The target was a putative C-type lectin from Clostridium, or possibly one domain of that protein. Its modelled binding site was formed mainly by helices, with neighbouring strands and loops, and the binder was a nanobody (VHH).

Target sequence: MDEILRVAKKIKELEECGEIRLVYRDDIGANAFVMSNLDKYVIVVNSSLSYEQQIKEIWHEAKHICSHLNTDYSLKEAEDEANSFADKAINFVRSHNYEF

Starting nanobody sequence: QVQLQESGGGLVQPGSSLRLSCAASGFTFSKSNMHWVRQAPGKGPEWVSIIRAEQGITNYATSVKGRFSISRDNPSKTLYLQMNSLRPEDSAVYYCARERAGILNALLGGNFAYRGQGTQVTVSS

In silico complex, binder last:
């Protein structure tokens, strides 16, 4: 819970400063990815995924932005943590939103 | 002021079709992601479908996929839901909803969307 709120707060701050944006594309070879330059970010989400999976992938990439970029996490550690976090975050969304 | 007005509901038999309409005003409809949400008596809201402004990308709840079709007409600021092969469990008040802009709202799955008064769909013999 605290980590979900921390990530959401950071994303809100980035958006308010114009330092993050979200793009949907159906021609990418991945579920999602983040591009970064000088603390500005673009999250790209595969629009062919189910609606719930798209939300989950946004949380996954947001976790990388908040916790993994510019750190000594290994790629596997970062991906495992982001997957675990996104699983928890989507459960939070389901409990505070419309049923899917 | 955001206004959404649903229409097109009714009492129908199982297997029937209905088309719901949602007249929108007070916002830039063509740039908004739009949803259908339904609520049965005594239950919480259930998300049904989204149509995104960008590229017209659609998604559906598993319970309606293959039977329902969401569409939009940007010039007339109207959202539609074509409901085919209706079942008794589809009975609910159907609301159209506007997704608030922003990544935080995308993370929350449209939690802060505005909605209209709804239109009743009843599927019963």
């Amino acid at each position: 819970m605290d980590e979900i709120l921390r990530v959401a707060k950071k994303i809100k701050e980035l958006e308010e400063c114009g330092e993050i944006r979200l793009v949907y594309r159906d021609d990418i070879g991945a579920n999602a990815f983040v591009m970064s330059n000088l603390d500005k970010y673009v999250i790209v989400v595969n629009s062919s995924l189910s609606y719930e999976q798209q939300i989950k992938e946004i949380w996954h990439e947001a976790k990388h932005i908040c916790s993994h970029l510019n750190t000594d996490y290994s790629l596997k550690e970062a991906e495992d943590e982001a997957n675990s976090f996104a699983d928890k975050a989507i459960n939070f969304v389901r409990s505070h939103n419309y049923e899917f | 002021q955001v206004q959404l007005q649903e229409s097109g509901g009714g009492l129908v038999q199982p297997g029937s079709s209905l088309r719901l309409s949602c007249a929108a005003s007070g916002f830039t409809f063509s740039k908004s992601n739009m949803h259908w949400v339904r609520q049965a008596p005594g239950k919480g809201p259930e998300w049904v479908s989204i149509i995104r402004a960008e590229q017209g990308i659609t998604n559906y709840a598993t319970s309606v996929k293959g039977r329902f079709s969401i569409s939009r007409d940007n010039p007339s600021k109207t959202l539609y839901l074509q409901m085919n092969s209706l079942r008794p469990e589809d009975s609910a008040v159907y609301y159209c909803a506007r997704e608030r802009a922003g990544i935080l709202n995308a993370l929350l799955g449209g939690n802060f969307a505005y909605r209209g008064q709804g239109t009743q769909v009843t599927v019963s013999s």

Every structure here was computed, and every effect came from comparing predicted interfaces, so nothing was measured. Residues were numbered sequentially along each chain, without an antibody numbering scheme, and all mutations were in the binder.

The first design carried p.Asn59Trp in CDR2, where asparagine had hydrogen-bonded to the backbone of the target's Leu49 and rested against its Tyr51. Introduced into the starting nanobody, the mutation produced a large loss in predicted binding. No reliable pose emerged, so the tryptophan's contacts could not be read. A bulky ring was probably a poor substitute for a small amide that approached the target backbone so closely.

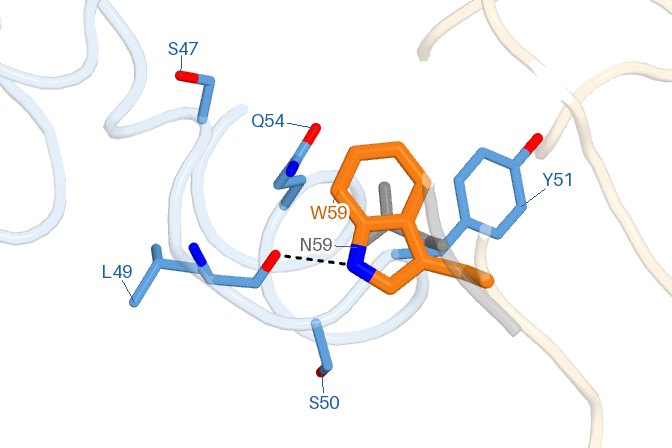
The p.Asn59Trp site, with the old side chain in gray, the new one in orange, and target residues including Leu49, Tyr51 and Gln54 in blue. The close-ups each come from a single predicted structure, whose polar contacts are dashed; the discussion ignores those that don't recur across predictions.

The mutation p.Ile103Tyr replaced a CDR3 isoleucine that lay against the target's Ile11, Glu15, Ile20, Arg21 and Leu22, with its backbone hydrogen-bonded to Glu15. In this variant, predicted recognition of the target was poorer than in the running best. Tyrosine kept most of those contacts and added a hydrogen bond to the Leu22 backbone, but lost Ile11. This largely aliphatic patch seemed to suit a compact, branched side chain better than a long ring with a polar tip.

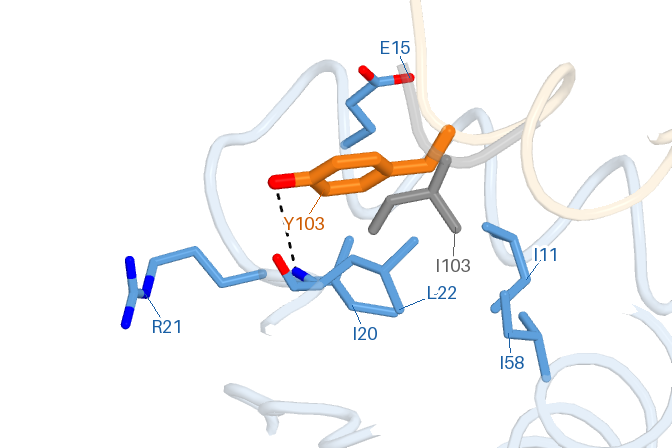
The p.Ile103Tyr site with target residues Ile11, Glu15, Ile20, Arg21, Leu22 and Ile58.

Further along CDR3, p.Ala106Ile enlarged an alanine that only grazed the target's Leu22, Tyr24, Ile55 and Ile58. The change did not appreciably alter predicted affinity and was not kept. Isoleucine met the same residues just as lightly, while contact with the target's Tyr51 was gained by binder His35 and lost by binder Asn59. The extra carbons apparently fitted without burying much more surface.

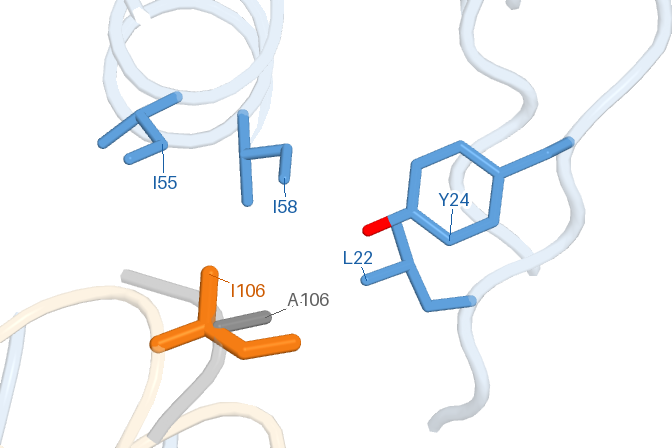
The p.Ala106Ile site with target residues Leu22, Tyr24, Ile55 and Ile58.

In p.Leu108Ser, the residue replaced was a CDR3 leucine in faint contact with the target's Phe92 and Val93. Introduced into the running best, it produced a loss in modelled binding. Serine found no stable partner, and the nanobody shifted. Binder Leu107 lost its packing against the target's Ile58 and Trp59 and its backbone hydrogen bond to Trp59, although binder Leu104 reached the target's Ile11 and Trp59, and binder His35 its Tyr51. Leu108 may therefore have helped to position the loop despite touching little itself.

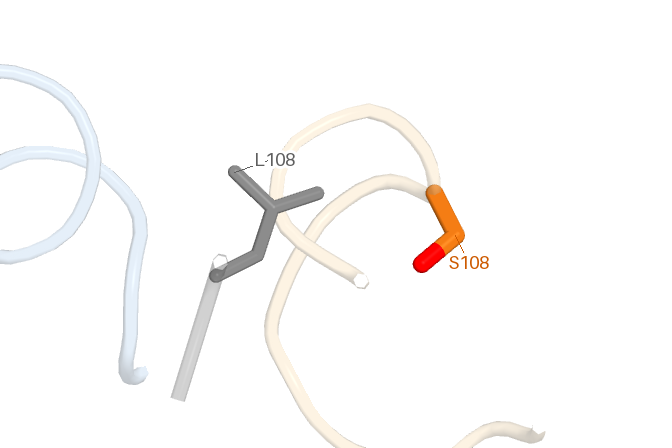
The p.Leu108Ser site, with the previous binder superimposed on the new pose.

The next design, p.Gly102Met, added a side chain where a CDR3 glycine had brushed the target's Glu15. Predicted recognition was far poorer than in the running best. The complex could not be modelled with confidence, leaving no contacts to explain the result. The loop may have needed glycine's small size, or backbone angles that other residues adopt less easily.

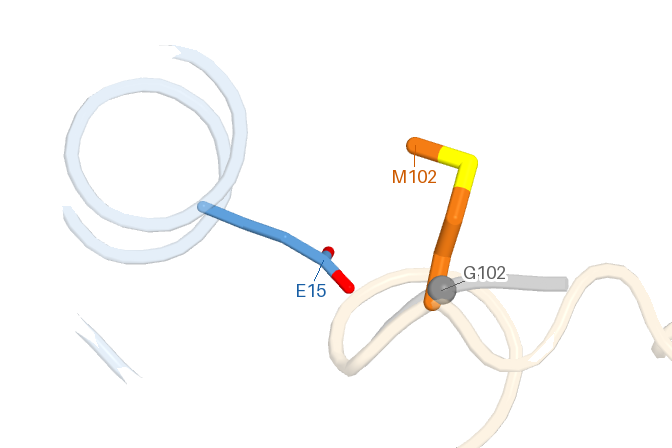
The p.Gly102Met site with target residue Glu15.

With p.Ala106Val, a small branched residue replaced the CDR3 alanine that skimmed the target's Leu22, Tyr24, Ile55 and Ile58. The change left expected affinity about the same, and the starting nanobody remained the running best. Valine did settle against Leu22. Taken with the isoleucine result, this suggested that the position had room for aliphatic bulk but gained little from it.

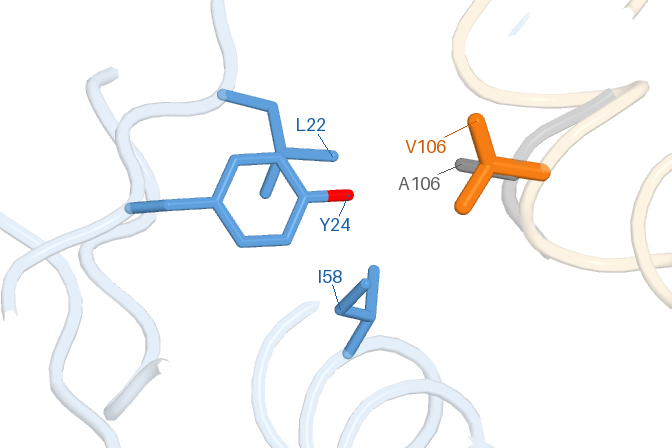
The p.Ala106Val site with target residues Leu22, Tyr24 and Ile58.

The mutation p.Gly110Tyr replaced a CDR3 glycine that made only glancing contact with the target's Tyr51 and Tyr98. It produced a gain in predicted binding and was carried forward. The new ring packed against both target tyrosines. Elsewhere, the binder's His35 met the target's Tyr51, its Trp47 backbone hydrogen-bonded to the target's Tyr98, and its Phe112 reached the target's Phe100. Tyrosine probably filled space in an aromatic cluster and helped the surrounding surfaces close together.

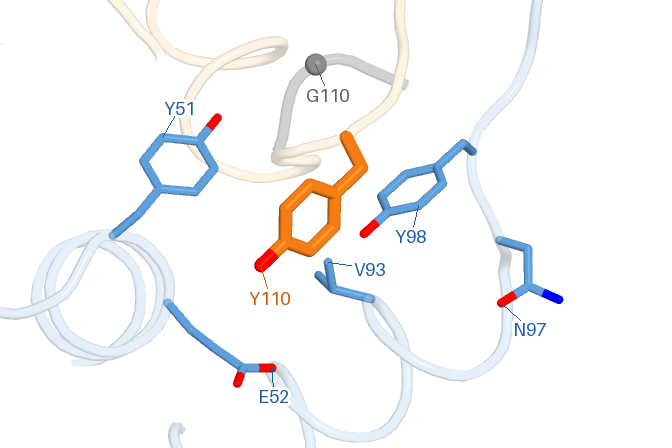
The p.Gly110Tyr site with target residues Tyr51, Glu52, Val93, Asn97 and Tyr98.

One design combined p.Ala101Pro and p.Asn105Ser, at CDR3 positions that had no lasting contact with the target. In this variant, modelled recognition improved over the running best, and both mutations were kept. Neither new residue engaged the target, so the contacts did not explain the gain. Proline restricts the backbone and serine can support turns, making an effect on loop shape plausible, but neither mutation was tested alone.

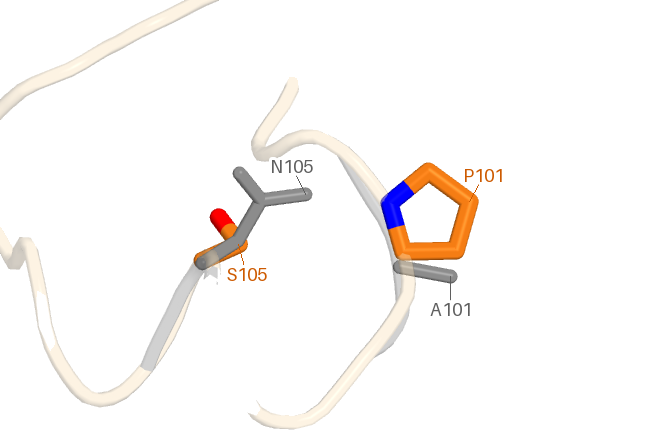
The sites of p.Ala101Pro and p.Asn105Ser in the binder.

In CDR2, p.Arg52His replaced an arginine that lay against the target's Tyr24 and hydrogen-bonded to both that residue and the target's Gln54. The change sharply decreased predicted affinity. Histidine still touched Tyr24 but made neither bond. Binder Asn59 also lost a hydrogen bond to the target's Gln54, and binder Tyr110 lost its bond to the target's Glu52 and its packing with Val93. Arginine's long reach and hydrogen-bond donors likely supported a wider polar network.

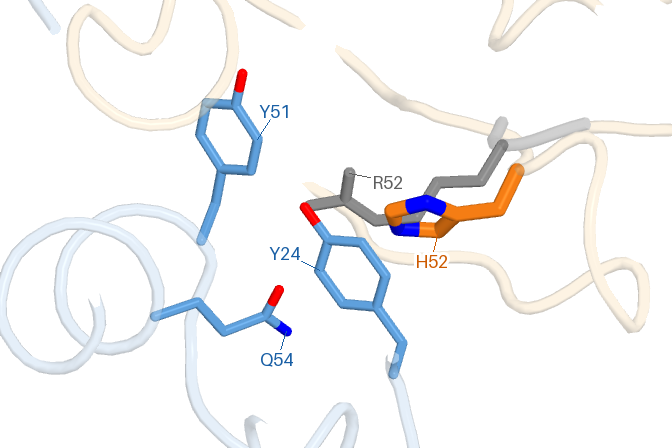
The p.Arg52His site with target residues Tyr24, Tyr51 and Gln54.

Another design paired p.Leu104Tyr with p.Tyr110His in CDR3. The leucine had lightly touched the target's Ala8, Lys12 and Glu15, while the tyrosine had packed against its Tyr51, Glu52, Val93 and Tyr98 and hydrogen-bonded to Glu52. Together, the mutations produced a large loss in computed binding. Tyr104 rested on Ala8 and Lys12 and made a backbone hydrogen bond to Glu15. His110 kept both target tyrosines and hydrogen-bonded to Tyr98, but gave up Glu52 and Val93. The shorter ring at 110, the added bulk at 104, or both could have been responsible.

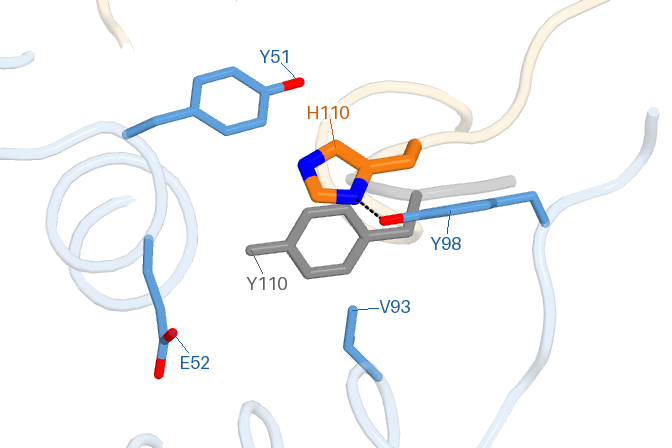
The p.Tyr110His site with target residues Tyr51, Glu52, Val93 and Tyr98.

The mutation p.Gln55Gly removed a CDR2 side chain that had no consistent partner on the target. Predicted recognition was about equal to that of the running best, so glutamine stayed. Glycine likewise made no stable contact, and binder Tyr95 lost its packing against the target's Phe100 at no evident cost. Position 55 appeared to be peripheral to the interface.

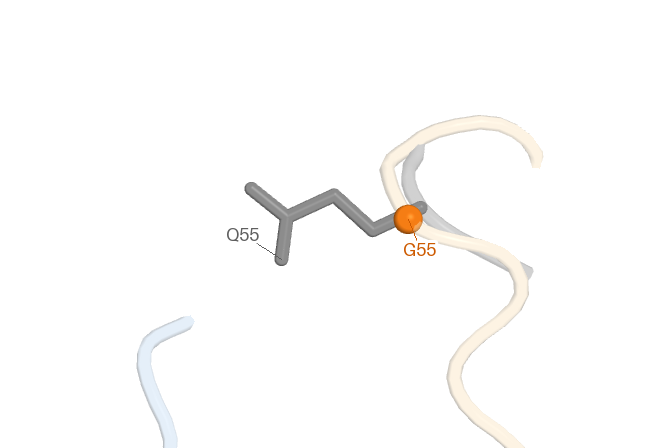
The p.Gln55Gly site in the binder.

In p.Tyr110Asp, aspartate replaced the CDR3 ring that spanned the target's Tyr51, Glu52, Val93 and Tyr98. The change decreased expected affinity. Aspartate only grazed the target's Asn97, to which the backbones of binder Leu108 and Gly109 now hydrogen-bonded. Gly109 lost its bond to the target's Tyr51, and binder Val37 and Tyr95 parted from the target's Phe100. A short carboxylate presumably could not replace the aromatic packing, and it may also have been repelled by Glu52.

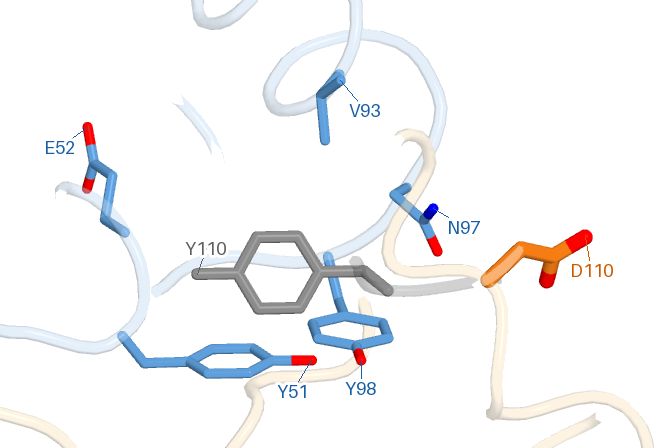
The p.Tyr110Asp site with target residues Tyr51, Glu52, Val93, Asn97 and Tyr98.

At the adjacent position, p.Gly109Val replaced the glycine whose backbone hydrogen-bonded to the target's Tyr51. Introduced into the running best, it produced a large loss in predicted binding. Valine held no steady contact and the pose moved, separating binder Val37, Pro45 and Asn59 from the target's Phe100, Tyr98 and Gln54, respectively. Binder Leu104 picked up the target's Ile11 and Trp59, and binder Leu108 its Glu99, without making up the difference. Branching so near the backbone probably distorted the loop.

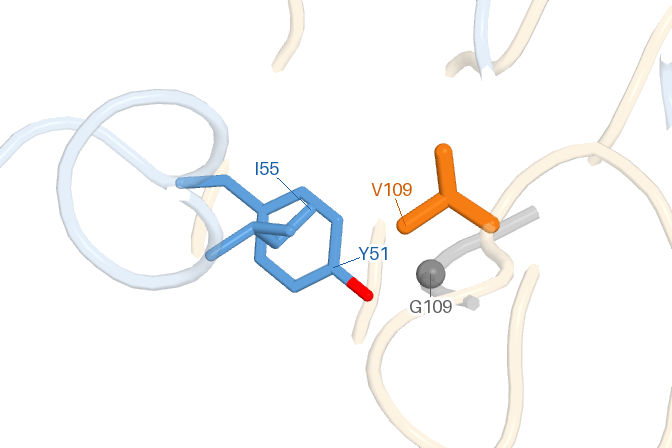
The p.Gly109Val site with target residues Tyr51 and Ile55.

Near the end of CDR3, p.Ala113Asp placed a charge where alanine had made no sustained contact with the target. Modelled recognition improved, and this design became the running best. Aspartate did not engage the target either. Binder Ala97 gained packing against the target's Phe100, while binder Ile103 and Tyr110 lost the target's Arg21 and Val93, respectively, and the Gly109 backbone lost its bond to the target's Tyr51. These mixed changes offered no clear explanation, though an indirect effect on the base of the loop was possible.

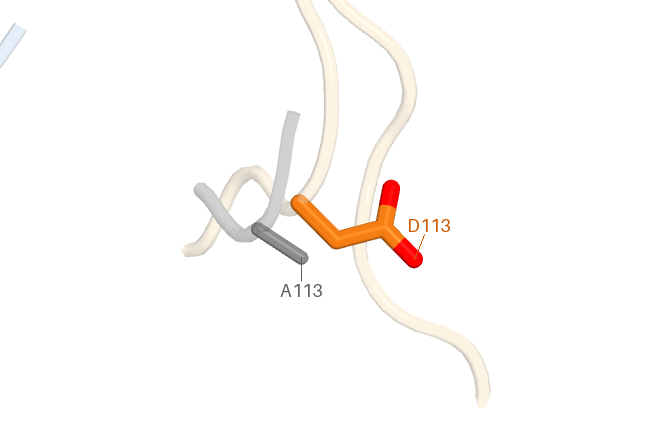
The p.Ala113Asp site in the binder.

The mutation p.Gly109Trp put a large ring in place of the CDR3 glycine, which now only brushed the target's Tyr51 and Ile55. The change greatly decreased predicted affinity. Tryptophan packed against the target's Glu52, Ile55, Ile90 and Arg94, and binder Leu108 reached its Val93. However, binder Pro45, Leu107 and Tyr110 lost the target's Tyr98, Ile11 and Tyr51, respectively. As with valine, a side chain here seemed to disturb contacts worth more than those it created.

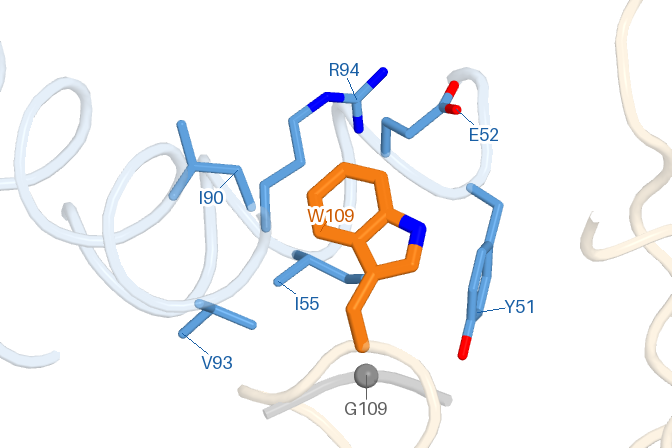
The p.Gly109Trp site with target residues including Tyr51, Glu52, Ile55, Ile90 and Arg94.

In CDR2, p.Gln55Leu replaced a glutamine that by then made marginal contact with the target's Arg25. The mutation produced essentially no net change in computed binding and was not kept. Leucine did lie against Arg25, but a hydrophobic contact with a flexible, charged residue at the edge of the site was probably worth little, consistent with the similar result for glycine.

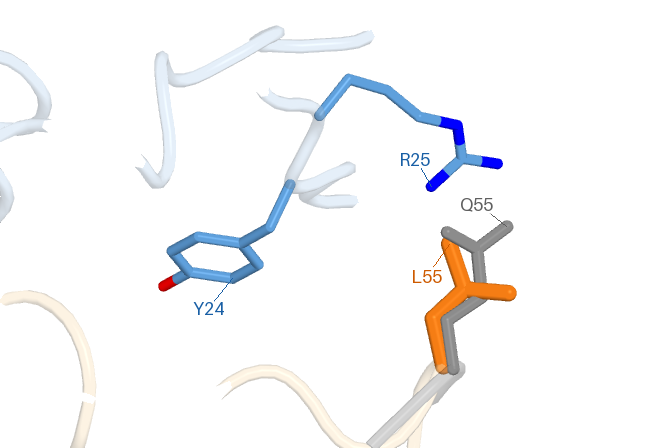
The p.Gln55Leu site with target residues Tyr24 and Arg25.

The best design overall carried p.Ala101Pro, p.Asn105Ser, p.Gly110Tyr and p.Ala113Asp. It ranked far above the starting nanobody in predicted binding, and its interface was modelled with confidence.

Its sequence was: QVQLQESGGGLVQPGSSLRLSCAASGFTFSKSNMHWVRQAPGKGPEWVSIIRAEQGITNYATSVKGRFSISRDNPSKTLYLQMNSLRPEDSAVYYCARERPGILSALLGYNFDYRGQGTQVTVSS

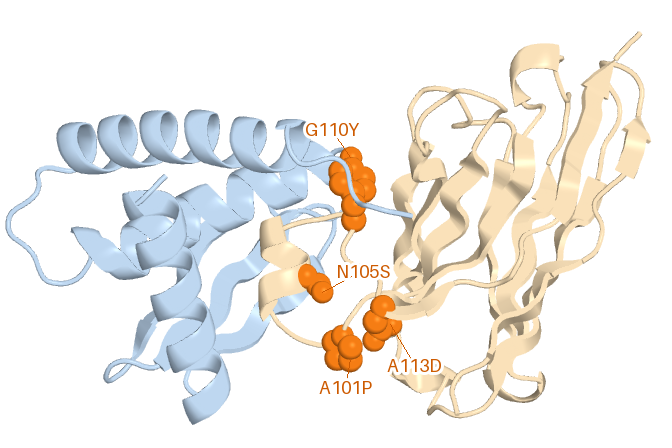
The whole final complex, with the target in pale blue, the binder in pale orange, and the side chains that differed from the start as orange spheres.

Overall, the predictions favored a binder that covered the target's Tyr51, Tyr98 and Phe100 with aromatic and aliphatic groups. Tyrosine was the best residue tried at binder position 110, where it combined ring packing with a hydrogen bond to the target's Glu52. The binder's Ile50, Ala97 and Phe112 and its framework residues Val37, Pro45, Trp47, Tyr95 and Arg115 completed that surface. Aliphatic side chains at binder positions 103, 104 and 107 covered the region around the target's Ala8, Ile11, Leu22, Ile58 and Trp59, with backbone hydrogen bonds to its Glu15 and Trp59. In CDR2, the models favored the long Arg52 beside the target's Tyr24 and the small, polar Asn59 against the backbone of its Ser47 and Leu49, while binder Glu54 formed a salt bridge with the target's Arg25.

The predictions also favored several binder residues with little direct contact: glycine at 102 and 109, leucine at 108, Pro101 together with Ser105, and aspartate at 113. Positions 55 and 106 tolerated the replacements tried but gained nothing from them. The changes to avoid were bulk at 59, 102 or 109, histidine at 52, tyrosine at 103, serine at 108, aspartate at 110, and the pairing of Tyr104 with His110.